Reading antibody variants against a JAB domain-containing protein

The target is a JAB domain-containing protein from Sphingobium: MVAGMRNPASLQLLVLDDEWRPLHRLHADHDWRRTMDALLRWDSRWLAIEQRRTGGLLPHWADIRLTRVLSKRLRPMEIGLADHVIHSGQGRFSFREAGLL

The starting antibody Fv, with heavy (H:) and light (L:) chains each numbered sequentially: VH: EVQLVQSGAEVKKPGSSVKVSCKASGGISRNYMISWVRQAPGQGLEWMGVIVPIFDKINYAQKFQGRVTITADESTSTAYMELSSLRSEDTAVYYCARVDLNSPSSSALEYWGQGTLVTVSS VL: NFMLTQPHSVSESPGKTVTISCTRSSGSIYFSTIQWYQQRPGSAPTTVIYDNNKRLSGVPDRFSGSIDSSSNSASLTISGLKTEDEADYYCQSFDYRSTEKVFGGGTKLTVL

Modelled complex:
Amino acid sequence: MVAGMRNPASLQLLVLDDEWRPLHRLHADHDWRRTMDALLRWDSRWLAIEQRRTGGLLPHWADIRLTRVLSKRLRPMEIGLADHVIHSGQGRFSFREAGLL
Amino acid sequence: EVQLVQSGAEVKKPGSSVKVSCKASGGISRNYMISWVRQAPGQGLEWMGVIVPIFDKINYAQKFQGRVTITADESTSTAYMELSSLRSEDTAVYYCARVDLNSPSSSALEYWGQGTLVTVSS
Amino acid sequence: NFMLTQPHSVSESPGKTVTISCTRSSGSIYFSTIQWYQQRPGSAPTTVIYDNNKRLSGVPDRFSGSIDSSSNSASLTISGLKTEDEADYYCQSFDYRSTEKVFGGGTKLTVL
């Protein structure tokens, strides 16, 4: 969990190769330090956020804030945030497709 | 149900500009994307750009950067695409396409206008 | 930018099954979704499949979509072909680096 920030139970981080294929999947975790250490060990340059919830597909203010905070923390590690995707029911919302990344 | 009605066909000279309108019926919220897609005679579909009013975002395909302007007017439920410095290869049918952002199909271009033929000839 | 390559044309008899391929030239097909559009002569395109394999409301269940990460490709499969299925079909994905939607070159389906 990022300090001062909720980390919903349905949130996952995908570690991606340079072709954006999934290499590792990290479940939501309250220990951000372990998560960052794992990312550094894998020497990957790409990460994506996957989030599943009930309700609508549109991001809430908190979802947009999560993306900003994570991008800021990843920048010194030279890790890019490829996308943040919200799943609800049969639908998905992509931050990058909507211009939010 | 959303319906998109575009302005009529236009004939233009090289070097001029064209502005195509796309009016939505059924009441528009700001929670949508409008893309513009063109199709030259006998050719495939070519994406030109998108406007996303709720996030104040506009993005243009690199090929059209500097020549295309996409706008939206909420008071009339109308989006516009303007293409400047027209050339003969800009002869095409121009489509607007829309999706509601809260729709499960938001990755697709769900609603399409009827198309507007723009002919560029001297 | 990547390209989406489709066969120029396919044909098959009524009642049979046809598959239209869509191959992405670079970058993973896995992370961006594939949409499929149908365009009949003289008409605007209509959406058939979104998010790889989901049918838009009102699309017959004989239309299905799939992706194959090993070949970096997508497929539109139409079973029980009908003469009204004769149309051009386009796949579409999203280029995350350029932030553009990308269409395949299109496939003309002829129902013989």

All structures and effects on binding described here are computed predictions, not laboratory measurements.

Q: Do H:p.Ser106Gln and L:p.Phe94Tyr together make the antibody bind better?

A: No, predicted binding stays about the same, and neither is kept. In CDR-H3, H:Gln106 trades serine's hydrogen bond to the target Arg92 backbone for packing against target Phe93. In CDR-L3, L:Tyr94 still rests on target Arg96 and Glu97 and adds a hydrogen bond to the Arg96 backbone.

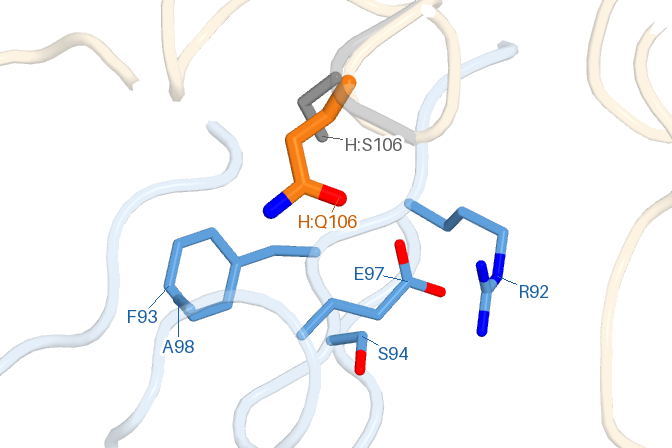
H:p.Ser106Gln, with the old side chain gray, the new one orange, and target residues including Arg92, Phe93 and Ser94 blue. Throughout, dashed lines are the polar contacts of just the one model drawn; the text counts only contacts that most of the models share.

Q: Does L:p.Phe94Tyr alone make this a weaker binder?

A: Yes, it is predicted to be far weaker, and is dropped. Tyrosine adds only a hydroxyl to the ring lying against target Arg96 and Glu97, yet no reliable complex emerges to explain the loss. The comparison suggests that H:Gln106 compensates for it in the previous round.

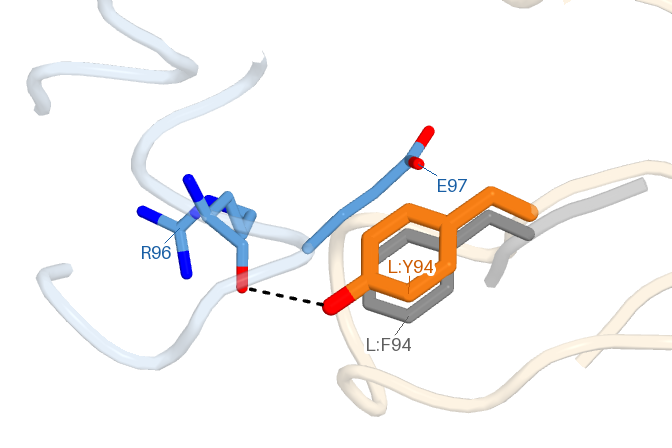
L:p.Phe94Tyr beside target Arg96 and Glu97.

Q: Say we engineer in L:p.Phe94Asn. Gain, loss, or no real change?

A: A predicted loss, so phenylalanine stays. Asparagine touches and hydrogen-bonds to target Glu97 but no longer covers Arg96, and L:Arg97 loses its bond to the target Asp18 backbone. A small amide seems a poor substitute for a ring's flat surface.

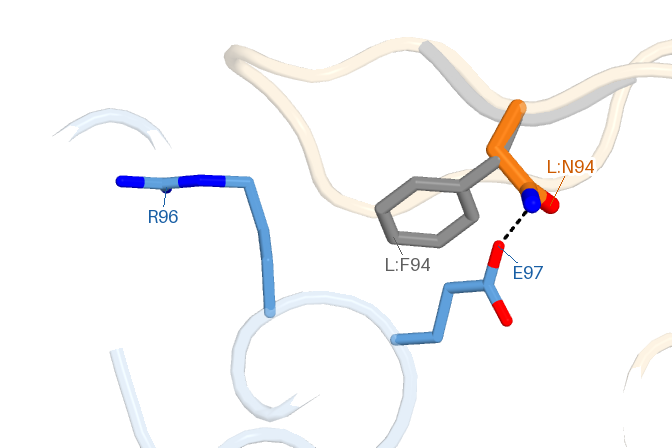
L:p.Phe94Asn with target Arg96 and Glu97.

Q: How should a variant with H:p.Val52Tyr and H:p.Asn102Arg rank against the working design?

A: Far below it in predicted binding, and both mutations are discarded. H:Val52 in CDR-H2 only grazes target Ala98, while H:Asn102 in CDR-H3 bonds to the target Leu57 backbone and leans on Leu58. The variant cannot be placed with confidence. Either larger side chain might crowd the interface.

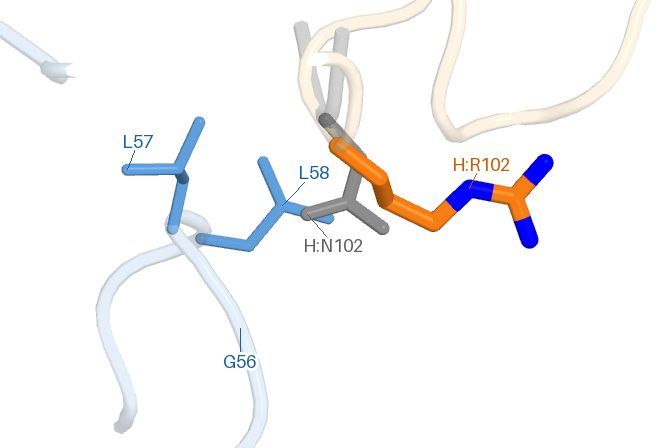
H:p.Asn102Arg near target Gly56, Leu57 and Leu58.

Q: How would you rate H:p.Tyr32Leu with H:p.Ser106Thr?

A: Beneficial, by prediction, and both enter the working design. Position H:32 in CDR-H1 has no lasting target contact before or after. Where serine bonds only to the target Arg92 backbone, H:Thr106 pairs backbone to backbone with Arg92, packs against Phe93 and bonds to the Ser94 backbone. H:Pro104 also gains a backbone bond to target Arg92, though H:Asn31 leaves target Leu58. Threonine's branched side chain favors extended conformations, which may suit this target strand, but neither mutation is tested alone.

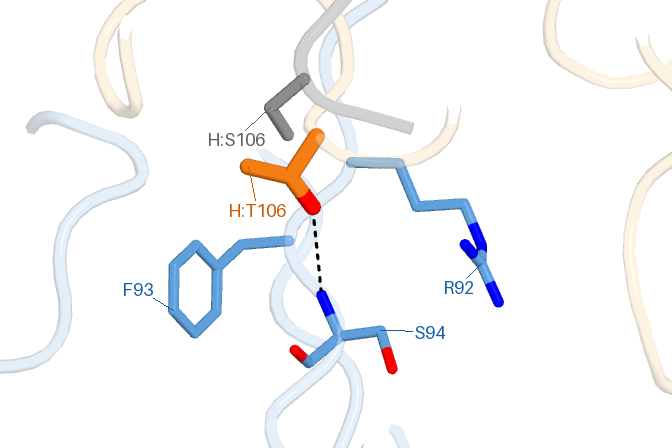
H:p.Ser106Thr alongside target Arg92, Phe93 and Ser94.

Q: If we introduce H:p.Thr106Leu and L:p.Arg97Trp, should we expect improvement?

A: No, expect a steep decline, so neither is retained. H:Leu106 keeps the packing against target Phe93 but loses the bonds to Arg92 and Ser94, and the H:Pro104 backbone bond goes too. In CDR-L3, L:Trp97 reaches target Trp20 and Trp46, where arginine by now has no stable contact. The lost hydrogen bonds plausibly outweigh this new packing, although either mutation could be responsible.

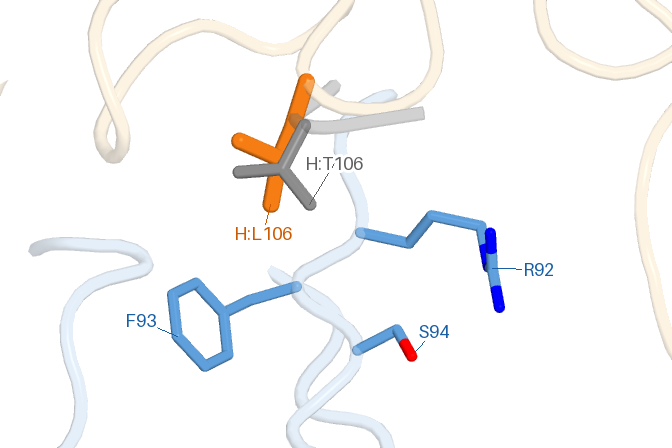
H:p.Thr106Leu with target Arg92, Phe93 and Ser94.

Q: Does H:p.Thr106Tyr make the antibody bind better?

A: No, modelled binding is far worse, and threonine stays. The variant has no dependable bound arrangement. A large ring probably cannot fit where threonine holds the loop close to target Arg92, Phe93 and Ser94.

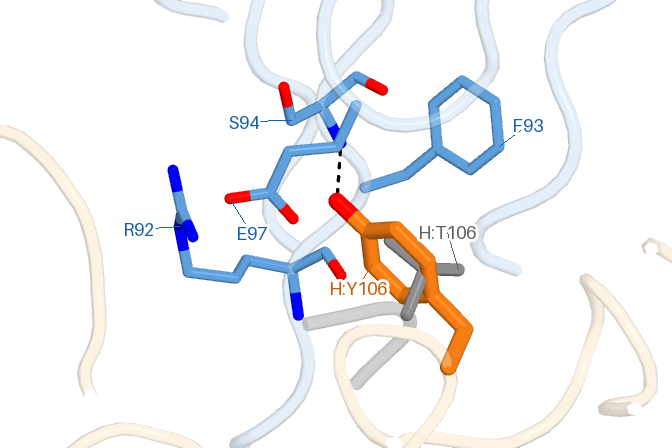
H:p.Thr106Tyr near target Arg92, Phe93, Ser94 and Glu97.

Q: Do H:p.Phe55Leu and L:p.Tyr96Asp make this a weaker binder?

A: Yes, much weaker in the prediction, and both are rejected. H:Phe55 in CDR-H2 nestles among the nonpolar target residues Pro59, Phe93, Ala98 and Leu100. L:Tyr96 in CDR-L3 lies against target Trp20, Asp83 and Arg96 and hydrogen-bonds to Asp83 and Arg92. Leucine may underfill the first site, and aspartate may repel Asp83 in the second. With two changes and no trustworthy complex, both ideas remain inferences.

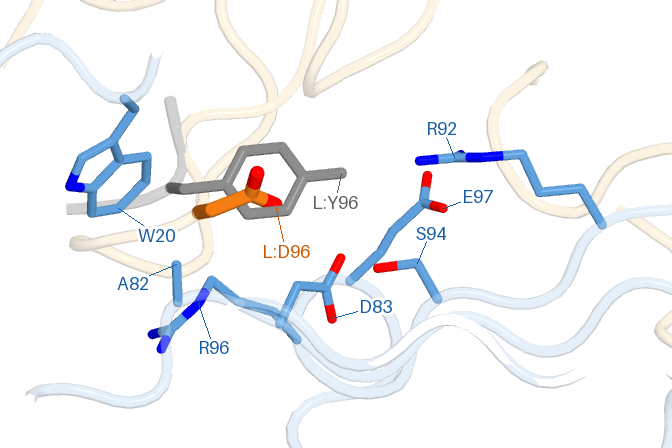
L:p.Tyr96Asp among target residues including Trp20, Asp83, Arg92 and Arg96.

Q: Say we make L:p.Ser28Ile. Gain, loss, or no real change?

A: A computed gain, and it joins the working design. Serine in CDR-L1 shares a backbone bond with target Glu19 and touches Arg21, whereas isoleucine merely brushes Glu19. Its neighbors shift, however: L:Ile29 meets target Trp20, and L:Tyr30 and L:Phe31 reach target Leu14, while L:Phe31 gives up Leu16, Trp20 and Ala82. The benefit may come from the loop settling differently on this hydrophobic surface.

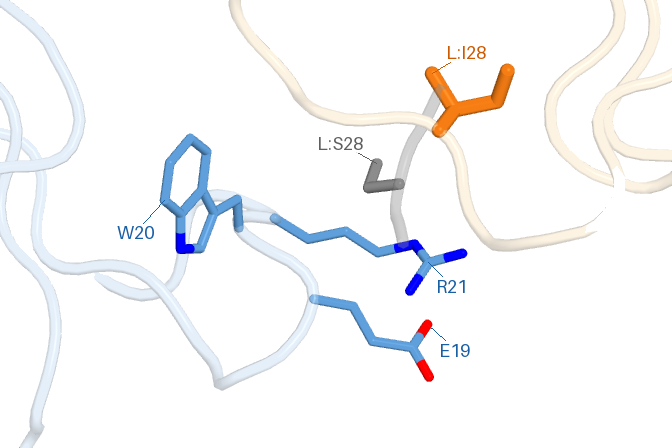
L:p.Ser28Ile beside target Glu19, Trp20 and Arg21.

Q: Where should H:p.Ser107Tyr rank against the working design?

A: Far below it in modelled binding, so serine remains. This CDR-H3 serine hydrogen-bonds to target Arg92 and Glu97. Tyrosine loses both bonds, instead lying against Ser94 and Glu97 and bonding to the Ser94 backbone. A compact hydroxyl apparently suits the two charged residues better than one at the end of a ring.

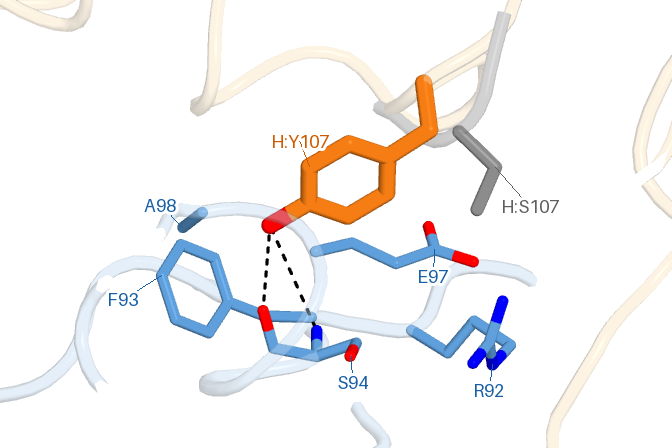
H:p.Ser107Tyr with target residues including Arg92, Ser94 and Glu97.

Q: How would you rate L:p.Asp51Glu?

A: Most likely harmful, according to the prediction, and it is left out. Both acids sit against target Arg92 from CDR-L2, and L:Lys54 even gains a bond to the target Gln90 backbone. The contacts do not explain why the longer side chain fares worse.

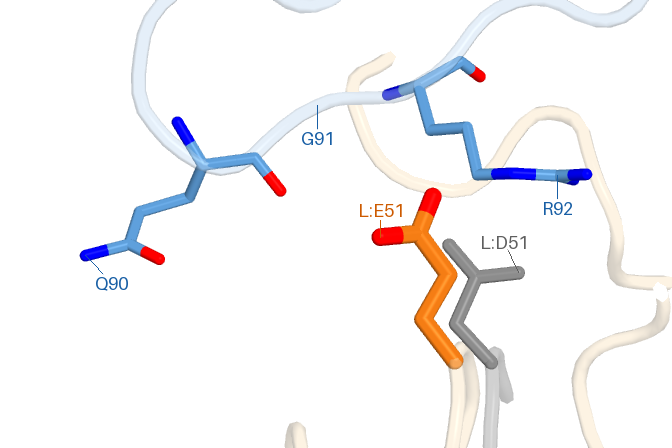
L:p.Asp51Glu near target Gln90, Gly91 and Arg92.

Q: If we introduce H:p.Pro104Gly, should the binder improve?

A: Yes, improvement is expected, and the mutation is carried forward. Both residues only skim target Leu57, Gly91 and Arg92. Nearby in CDR-H3, H:Asn102 gains packing against target Gly56 and Leu58 and a backbone pairing with Leu57. In exchange, H:Leu101 leaves target Leu58, L:Thr33 leaves target Arg92, and L:Tyr96 loses its bond to that arginine. Glycine's flexibility may let the loop take a shape that proline's ring restricts.

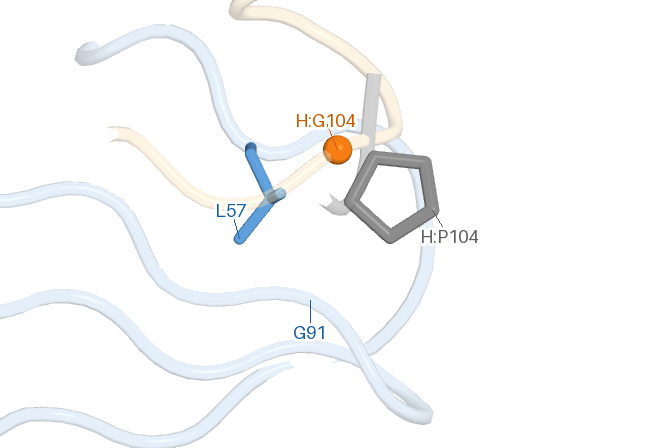
H:p.Pro104Gly beside target Leu57 and Gly91.

Q: Does L:p.Thr99Lys make the antibody bind better?

A: No, computed binding is about the same, and it is not adopted. Threonine in CDR-L3 now makes no consistent contact. Lysine bonds to the backbone of target Leu101 but brings its positive charge close to target Arg96, so the effects may cancel.

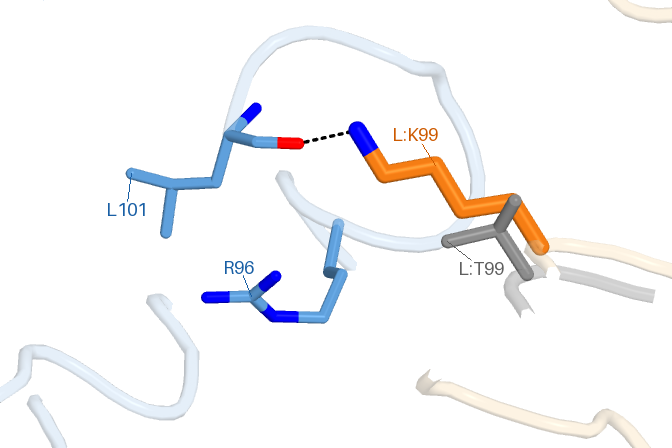
L:p.Thr99Lys with target Arg96 and Leu101.

Q: Does H:p.Ser103Tyr make this a weaker binder?

A: No, predicted binding is essentially unchanged, and the working design stands. Either residue at this CDR-H3 position hardly reaches target Leu57 and Gly91, which probably leaves room for the ring. H:Asn102 loses its bonds to target Leu57, perhaps offset as H:Leu101 regains target Leu58 and H:Thr106 bonds to target Glu97.

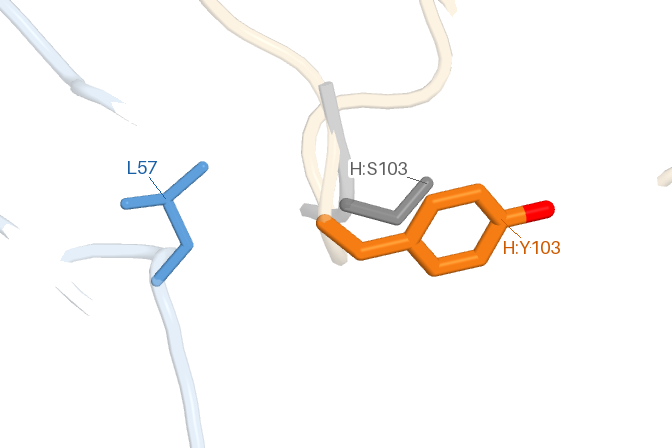
H:p.Ser103Tyr near target Leu57.

Q: Say we engineer in L:p.Phe94His. Gain, loss, or no real change?

A: No real change is predicted, so phenylalanine is retained. Both rings rest against target Glu97. L:Lys101 loses its salt bridge to that glutamate, while H:Thr106 gains a hydrogen bond to it. Set beside asparagine and tyrosine in earlier backgrounds, this suggests that a compact ring suits the position.

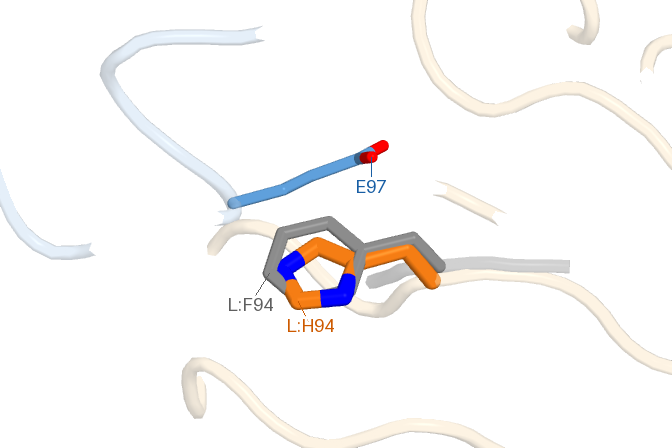
L:p.Phe94His beside target Glu97.

The best design of the series carries H:p.Tyr32Leu, H:p.Pro104Gly, H:p.Ser106Thr and L:p.Ser28Ile, and is predicted to bind far better than the start: VH: EVQLVQSGAEVKKPGSSVKVSCKASGGISRNLMISWVRQAPGQGLEWMGVIVPIFDKINYAQKFQGRVTITADESTSTAYMELSSLRSEDTAVYYCARVDLNSGSTSALEYWGQGTLVTVSS VL: NFMLTQPHSVSESPGKTVTISCTRSSGIIYFSTIQWYQQRPGSAPTTVIYDNNKRLSGVPDRFSGSIDSSSNSASLTISGLKTEDEADYYCQSFDYRSTEKVFGGGTKLTVL

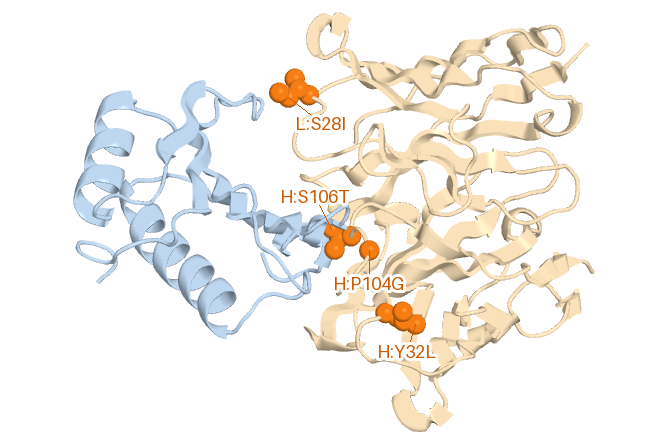
The whole final complex, with the target pale blue, the binder pale orange, and side chains that differ from the start as orange spheres.

Against this target, the predictions favor a CDR-H3 that lies close and hydrogen-bonds through small polar residues. H:Asn102 holds the target backbone at Leu57 and Leu58, H:Ser105 and H:Thr106 follow the strand from Arg92 to Ser94, and H:Ser107 links Arg92 and Glu97. Glycine is preferred to proline at H:104.

Around that loop, the favored design uses aromatic side chains: H:Phe55 on the nonpolar patch around target Phe93, L:Tyr30 and L:Phe31 near target Leu14, L:Tyr96 at target Trp20 and Asp83, and phenylalanine or histidine at L:94 against target Glu97. Hydrophobic L:Ile28, which ends up against target Trp20, is preferred to serine, and the shorter acid is preferred at L:51.

The predictions argue against tyrosine at H:106 or H:107, and against asparagine or tyrosine as a lone change at L:94. Enlarging H:52 and H:102, removing the rings at H:55 and L:96, and combining H:Leu106 with L:Trp97 are also disfavored, though each is seen only as a pair.